The surface this nanobody covers on thioredoxin from Alkalihalobacillus combines helices, strand and loops, with acidic side chains scattered around an oily, aromatic patch. No experiment lies behind what follows: the structures and all changes in binding are computed predictions.

The target: MSKIQEIQTLKQWEEIYMKSAERKAIILKYNEHCVICQRAYSEFEKFFSQYDKENVDVYIIDVVRSKPVSKQVANDLEVTHQSPQLIIMKDFDSVWCDNHQSIELKNIQAGSRKIS

The starting nanobody: QVQLQESGGGLVQAGGSLRLSCAASGSVSGITNMGWYRQAPGKEREFVATIIRGDRIYYADSVKGRFTISRDNAKNTVYLQMNSLKPEDTAVYYCAVKVRIGDDPFDKERYWGQGTQVTVSS

The two are predicted to dock like this:
Amino acid sequence: MSKIQEIQTLKQWEEIYMKSAERKAIILKYNEHCVICQRAYSEFEKFFSQYDKENVDVYIIDVVRSKPVSKQVANDLEVTHQSPQLIIMKDFDSVWCDNHQSIELKNIQAGSRKIS
Amino acid sequence: QVQLQESGGGLVQAGGSLRLSCAASGSVSGITNMGWYRQAPGKEREFVATIIRGDRIYYADSVKGRFTISRDNAKNTVYLQMNSLKPEDTAVYYCAVKVRIGDDPFDKERYWGQGTQVTVSS
């Protein structure tokens, strides 16, 4: 069973982005002090507790503490920054994005089926 | 629709060099990514190198320092200069591009070339 990993540095992001050539990723951008973000994180954890795909990695980014990473992700994936924001990445591109209150278990499950 | 034509493969001794080319034609204005993948017999296709929007370049660890990807935008052509070739580099090399379809950033299609054989003898 994989675990949720935090992306804190640009070097970590570069390695993850490069690995997307062969691995898929689900990434939650959030701010732990924001109520909408806390709900999104709770829904994300529910999804992760039920999710077990060996070629899919699961990440979080604190958009305040790791702002340079958050900006670089938006640039690399061409997804306008939002918080909270869930991004599903495959082969150097985003293939699904949910923002704010749309980040809930059923929508995360729907997005995850795009990378099965 | 995009068509890809690879060239430049062949047989070379270990330590040698080859230069692959991939020319894109058709609806090329929407190309966002141009890159190379390879597939050895009995193995899955693996990433080699890519050029991404804004001229960002990434290489697989196995080829860093030996291979150089470049492009000629006027010709819509991507190149792979392969130096210090090893028998482990033997594979069919595939050009791949991604093209943005319409206004949706998630609507991208990937196109593959037919492949070109690279064989490195020891």

Numbering is sequential along each chain, with no antibody scheme applied. The target's oily patch includes Tyr17, Met18 and Phe92, and its acids include Glu14, Asp76, Glu78, Asp91 and Asp93. Every swap is in the binder, and each mutant is compared with the working design, the best one so far.

What happens with I52Q in CDR2 and P105G in CDR3? Predicted binding is weaker. The binder's Ile52 rests against target Tyr17 and Phe92, whereas glutamine reaches only Phe92. Gly105 gains a backbone hydrogen bond to target Glu78, which proline only grazed, but binder Arg53 loses its bond to the target's Asp76 backbone. A polar amide may suit the aromatic patch poorly, though either swap could be responsible.

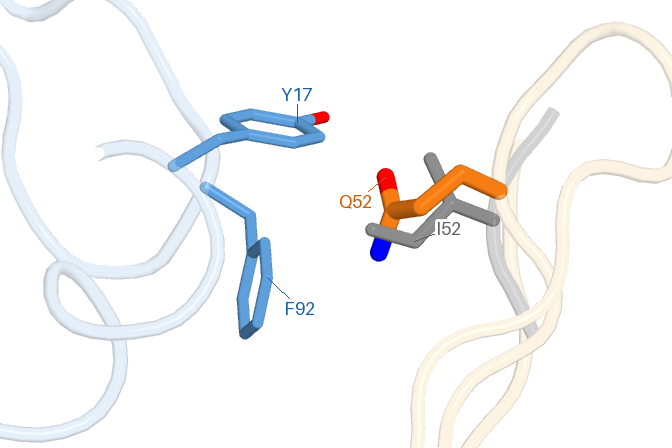
I52Q beside target Tyr17 and Phe92, with the old side chain gray, the new one orange and target residues blue. Each close-up shows one of several predicted models, with close polar atoms joined by dashes; some don't hold up in repeat predictions, and the text doesn't count them.

How do R53K and Y58P, both in CDR2, fare? Predicted binding is stronger, and this becomes the working design. Lys53 gives up arginine's salt bridges to target Glu78 and Asp93, and Pro58 keeps only Met18 and Phe92 from tyrosine's broader footprint. Binder Arg56, however, now pairs with target Glu14 and lies against Tyr17 and Met18. Perhaps the smaller proline makes room for it, but neither swap is tested alone.

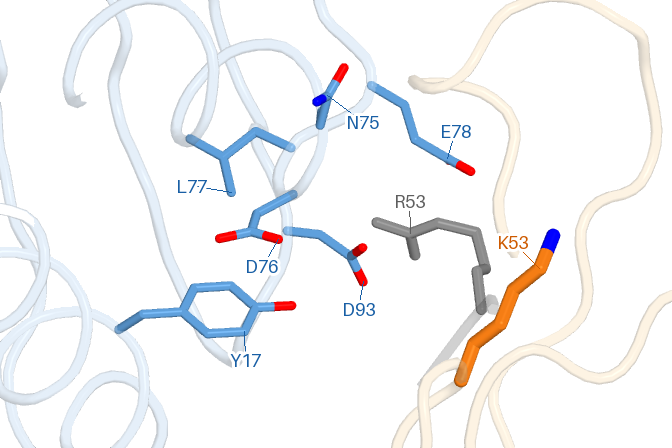
R53K among target residues including Asp76, Glu78 and Asp93.

What about I52E with R110G in CDR3? Predicted binding is far weaker, and the model cannot place the binder reliably. The mutant gives up an isoleucine that meets target Tyr17 and Phe92 and an arginine that pairs with target Asp91. Adding an acid and removing a base plausibly both disagree with so acidic a surface.

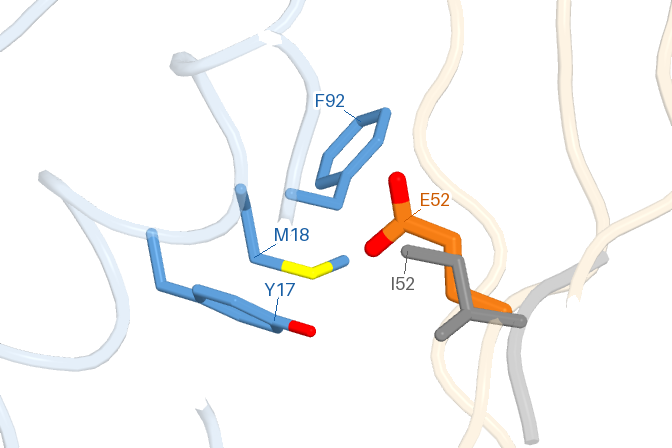
I52E laid onto the earlier design's pose, near target Tyr17, Met18 and Phe92.

What do P58K and P105R do together? They make predicted binding much weaker. Lys58 forms a salt bridge with target Glu14 and contacts Tyr17 and Met18, while Arg105 trades proline's contact with Glu78 for a hydrogen bond to target Ser94. Meanwhile binder Arg56 leaves Tyr17 and Met18, and binder Arg100 loses its salt bridge to Glu78. The new contacts may come at the expense of more useful ones.

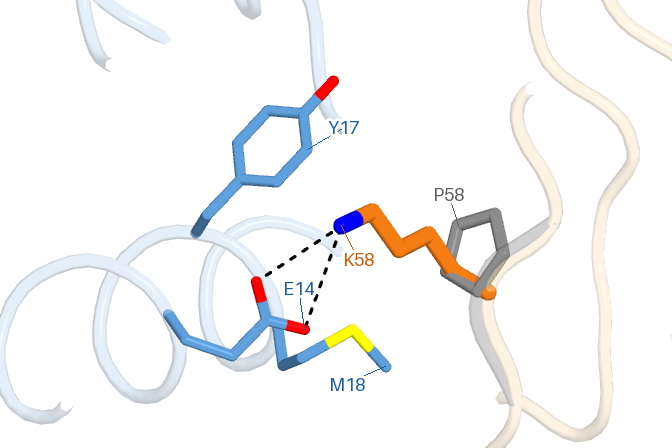
P58K near target Glu14, Tyr17 and Met18, with the old binder laid onto the new pose.

What follows from K98Y alone, in CDR3? Predicted binding is far weaker. The binder's Lys98 pairs with target Asp91 and Asp93 and hydrogen-bonds to the Asp91 backbone. Tyrosine still bonds to Asp91, but it is neutral and forms no salt bridge. Although polar contacts appear elsewhere, this acidic spot seems to need a positive charge.

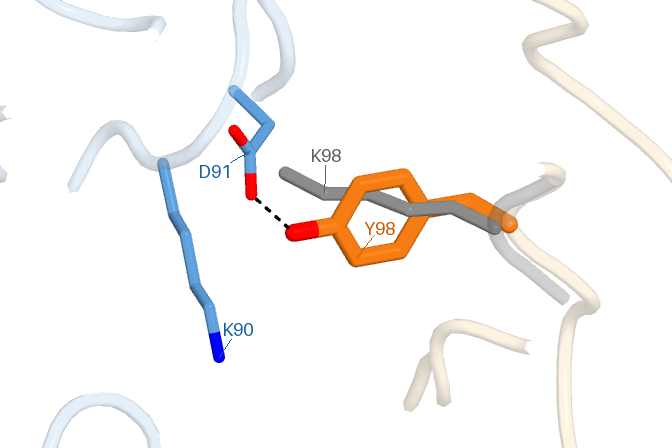
K98Y near target Lys90 and Asp91, with the old binder laid onto the new pose.

How does P58Y do alongside F106L in CDR3? The pair gives weaker predicted binding. Tyr58 adds contact with target Tyr17, but binder Arg56 loses Met18. Phe106 lies along target Val79, Ser94, Val95 and Cys97, whereas leucine meets Ser94 and Trp96. Either the disturbance of Arg56 or this altered packing could account for the loss.

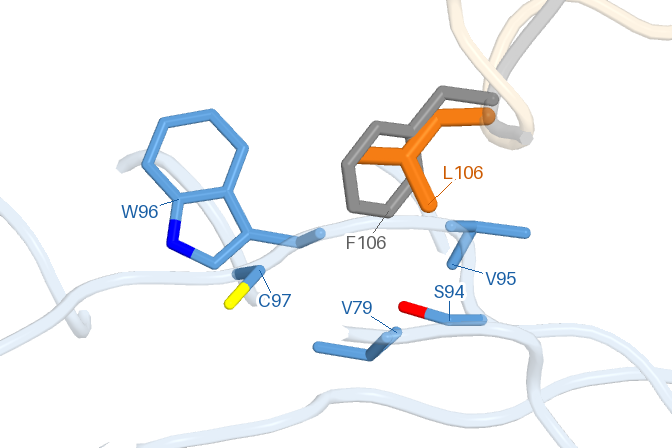
F106L beside target Val79 and the stretch from Ser94 to Cys97.

And K98I with R100I, both in CDR3? Much weaker binding is predicted. Ile98 only brushes target Asp93, and Ile100 finds no lasting partner, so the salt bridges from these positions to Asp91, Asp93 and Glu78 vanish. The binder shifts, and its Tyr37 loses a hydrogen bond to Asp91. Hydrocarbon side chains offer these acids no charge to pair with, which probably explains the result.

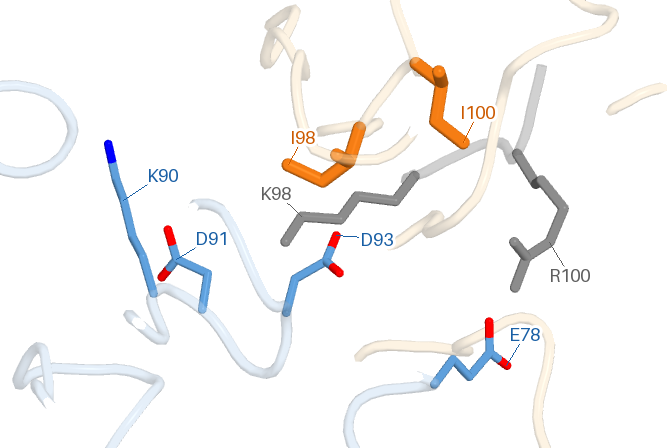
K98I and R100I near target Glu78, Asp91 and Asp93.

What is the effect of R56F in CDR2? Predicted binding is far weaker. The binder's Arg56 does double duty, pairing with target Glu14 and Asp76 while lying against Tyr17 and Met18. Phenylalanine touches Glu14 and Tyr17 but loses Met18 and the salt bridges. The site appears to favor a long side chain with a charged tip.

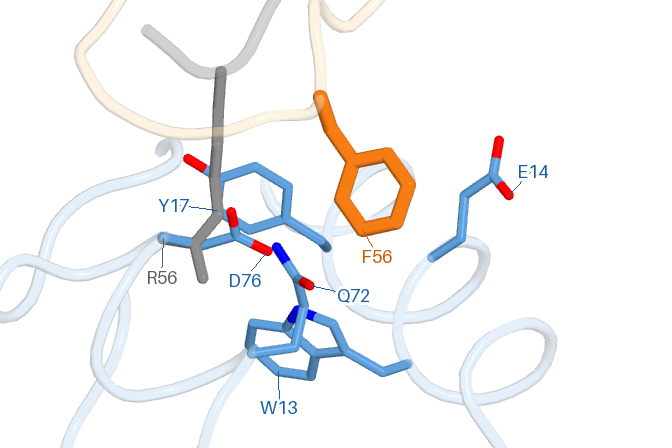
R56F near target Glu14, Tyr17 and Asp76, with the old binder laid onto the new pose.

What does I52F do by itself? It leaves predicted binding much weaker. The ring keeps isoleucine's contact with target Phe92 but loses Tyr17, and the binder moves, parting its Arg56 from target Met18 and its Arg100 from target Glu78. Since phenylalanine is hydrophobic too, shape seems to matter here as well as oiliness.

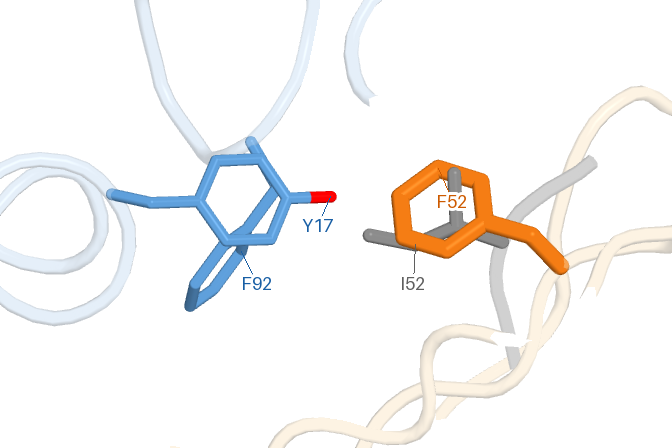
I52F beside target Tyr17 and Phe92, with the old binder laid onto the new pose.

What comes of F106G? Predicted binding is about the same. The ring's packing along the target strand disappears, and Gly106 instead makes a backbone hydrogen bond with target Ser94. Either that bond compensates or the ring contributes little. This makes P58Y the likelier cause of the earlier loss with F106L, though leucine is not tested alone.

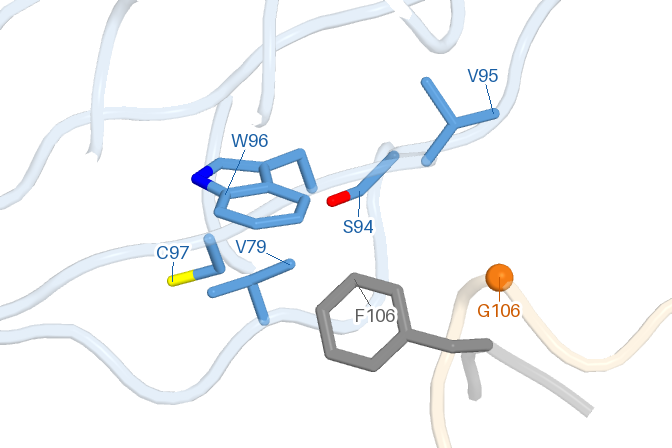
F106G beside target Val79, Ser94, Val95, Trp96 and Cys97.

How does K98H turn out? Binding is predicted to be far weaker. Histidine touches target Asp91 and hydrogen-bonds to Asp93, but lysine's salt bridges are gone, as is binder Arg100's pairing with target Glu78. Histidine is shorter and mostly uncharged at neutral pH. Together with tyrosine and isoleucine, it suggests that neither hydrogen bonding nor bulk replaces this charge.

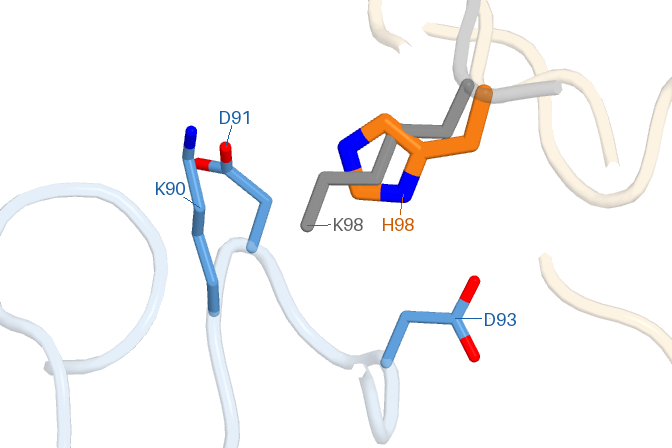
K98H near target Asp91 and Asp93, with the old binder laid onto the new pose.

What about F106Y? Predicted binding hardly changes, so Phe106 stays. Tyrosine holds on to target Ser94 and Val95 while letting go of Val79 and Cys97. As with glycine, shedding these contacts has little consequence, which points to a tolerant position.

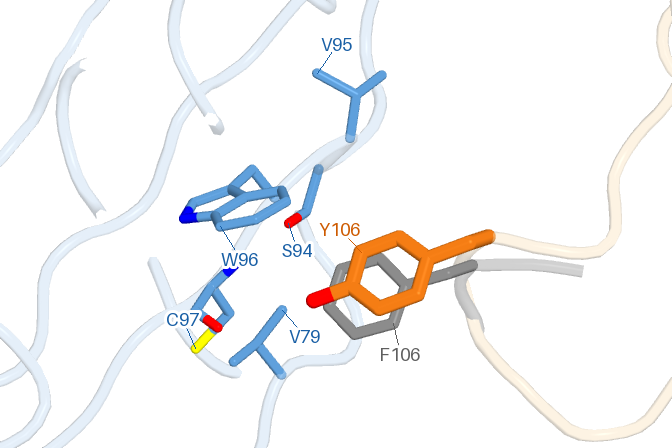
F106Y beside target Val79 and the strand around Ser94 and Val95.

What do G54D in CDR2 and R110K in CDR3 bring? Predicted binding is stronger, and both swaps enter the working design. Lys110 preserves arginine's salt bridge to target Asp91. Asp54 sits near the like charge of target Asp76, where glycine had no stable contact, and binder Phe106 loses target Val79. These contacts do not explain the gain, and neither swap can be credited separately.

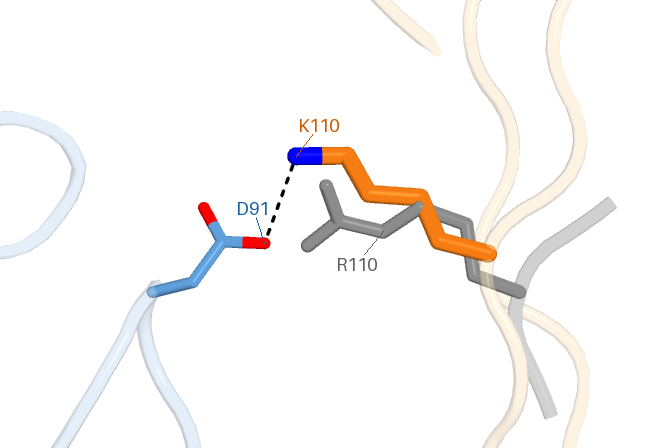
R110K beside target Asp91.

What happens with N33D in CDR1? This single swap makes predicted binding stronger and is carried forward. Asparagine only skims target Asp91 and Phe92, while aspartate lies near target Asp93, which should repel it. Binder Lys53 also rearranges, losing contacts with target Asn75 and Asp76 and touching Glu78 without the salt bridge it had by this stage. Nothing here clearly accounts for the improvement.

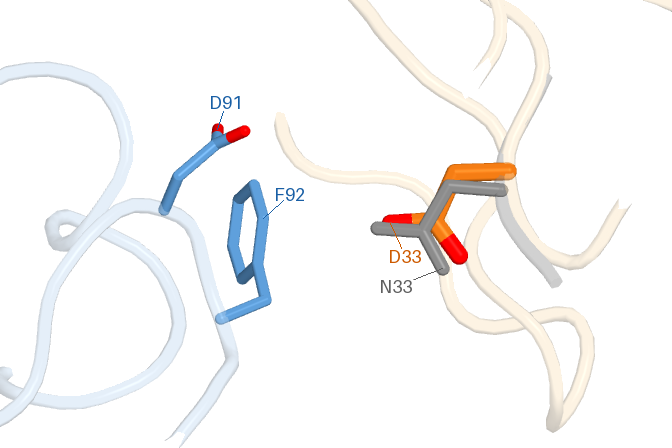
N33D near target Asp91 and Phe92.

How does D33L fare with P58Y? Weaker binding is predicted. Leu33 removes the like-charge pairing and touches target Phe92. Tyr58 keeps Met18, leaves Phe92 and spreads over target Lys19, Ala21 and Glu22, hydrogen-bonding to the last. Elsewhere, binder Asp61 loses a salt bridge to Lys19. Both mutants that restore Tyr58 do less well, hinting at a preference for proline, although this one also removes the helpful Asp33.

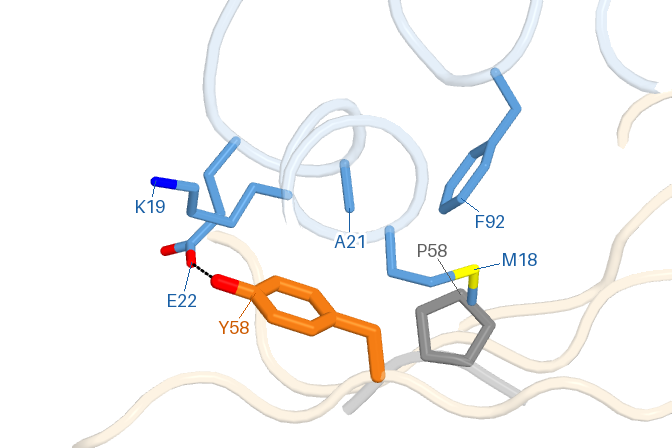
P58Y near target Met18, Lys19, Ala21, Glu22 and Phe92.

What do G30N in CDR1 and D55G in CDR2 change? Predicted binding is essentially unchanged, and the working design stands. Neither binder position keeps up a contact with the target before or after the swaps, which fits the lack of effect.

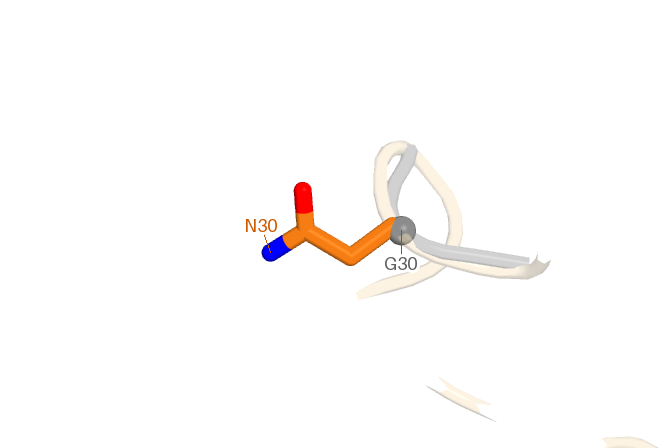
G30N, with no target residue close enough to be drawn.

What results from T50F with R56Q, both in CDR2? Predicted binding is far weaker, and no dependable arrangement of the complex emerges. In the working design, Thr50 rests on target Phe92, where a large ring might crowd it. Glutamine lacks the charge with which Arg56 holds target Glu14 and Asp76. That echoes R56F, though the two swaps cannot be separated here.

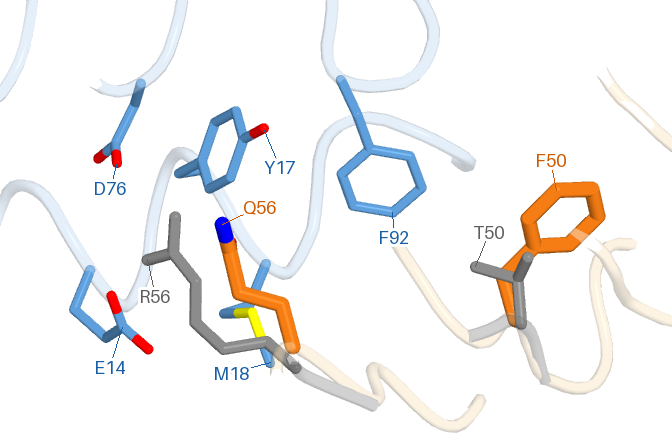
R56Q and T50F laid onto the earlier design's pose, near target Glu14, Tyr17, Met18, Asp76 and Phe92.

The best design overall carries N33D, R53K, G54D, Y58P and R110K. Its predicted binding is far stronger than that of the starting nanobody, and its interface is modelled with confidence.

Its sequence: QVQLQESGGGLVQAGGSLRLSCAASGSVSGITDMGWYRQAPGKEREFVATIIKDDRIPYADSVKGRFTISRDNAKNTVYLQMNSLKPEDTAVYYCAVKVRIGDDPFDKEKYWGQGTQVTVSS

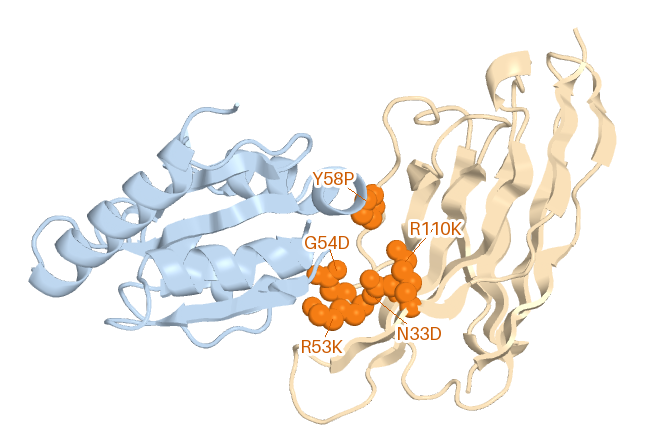
The final complex, with the target pale blue, the binder pale orange and side chains that differ from the start as orange spheres.

For this target, the predictions favor well-placed positive charges around a compact hydrophobic contact. The clearest needs in the binder are Lys98 facing target Asp91 and Asp93, Arg56 reaching target Glu14 and Asp76 across Tyr17 and Met18, and the branched Ile52 against target Tyr17 and Phe92. Binder Arg100, Lys108 and Lys110 add salt bridges to the target's acids, while the small Thr50 and Pro58 meet its Phe92, though none of these is tested alone. Binder position 106 accepts glycine or tyrosine. Asp33 is favored despite a neighboring target acid, and Asp54 is at least compatible with one, so charge matching is an incomplete guide.

The predictions argue against neutral residues at binder positions 56 and 98, against a bulky ring at 52 and, less certainly, against polar residues there. They also caution against new contacts that dislodge Arg56 from the target's oily patch.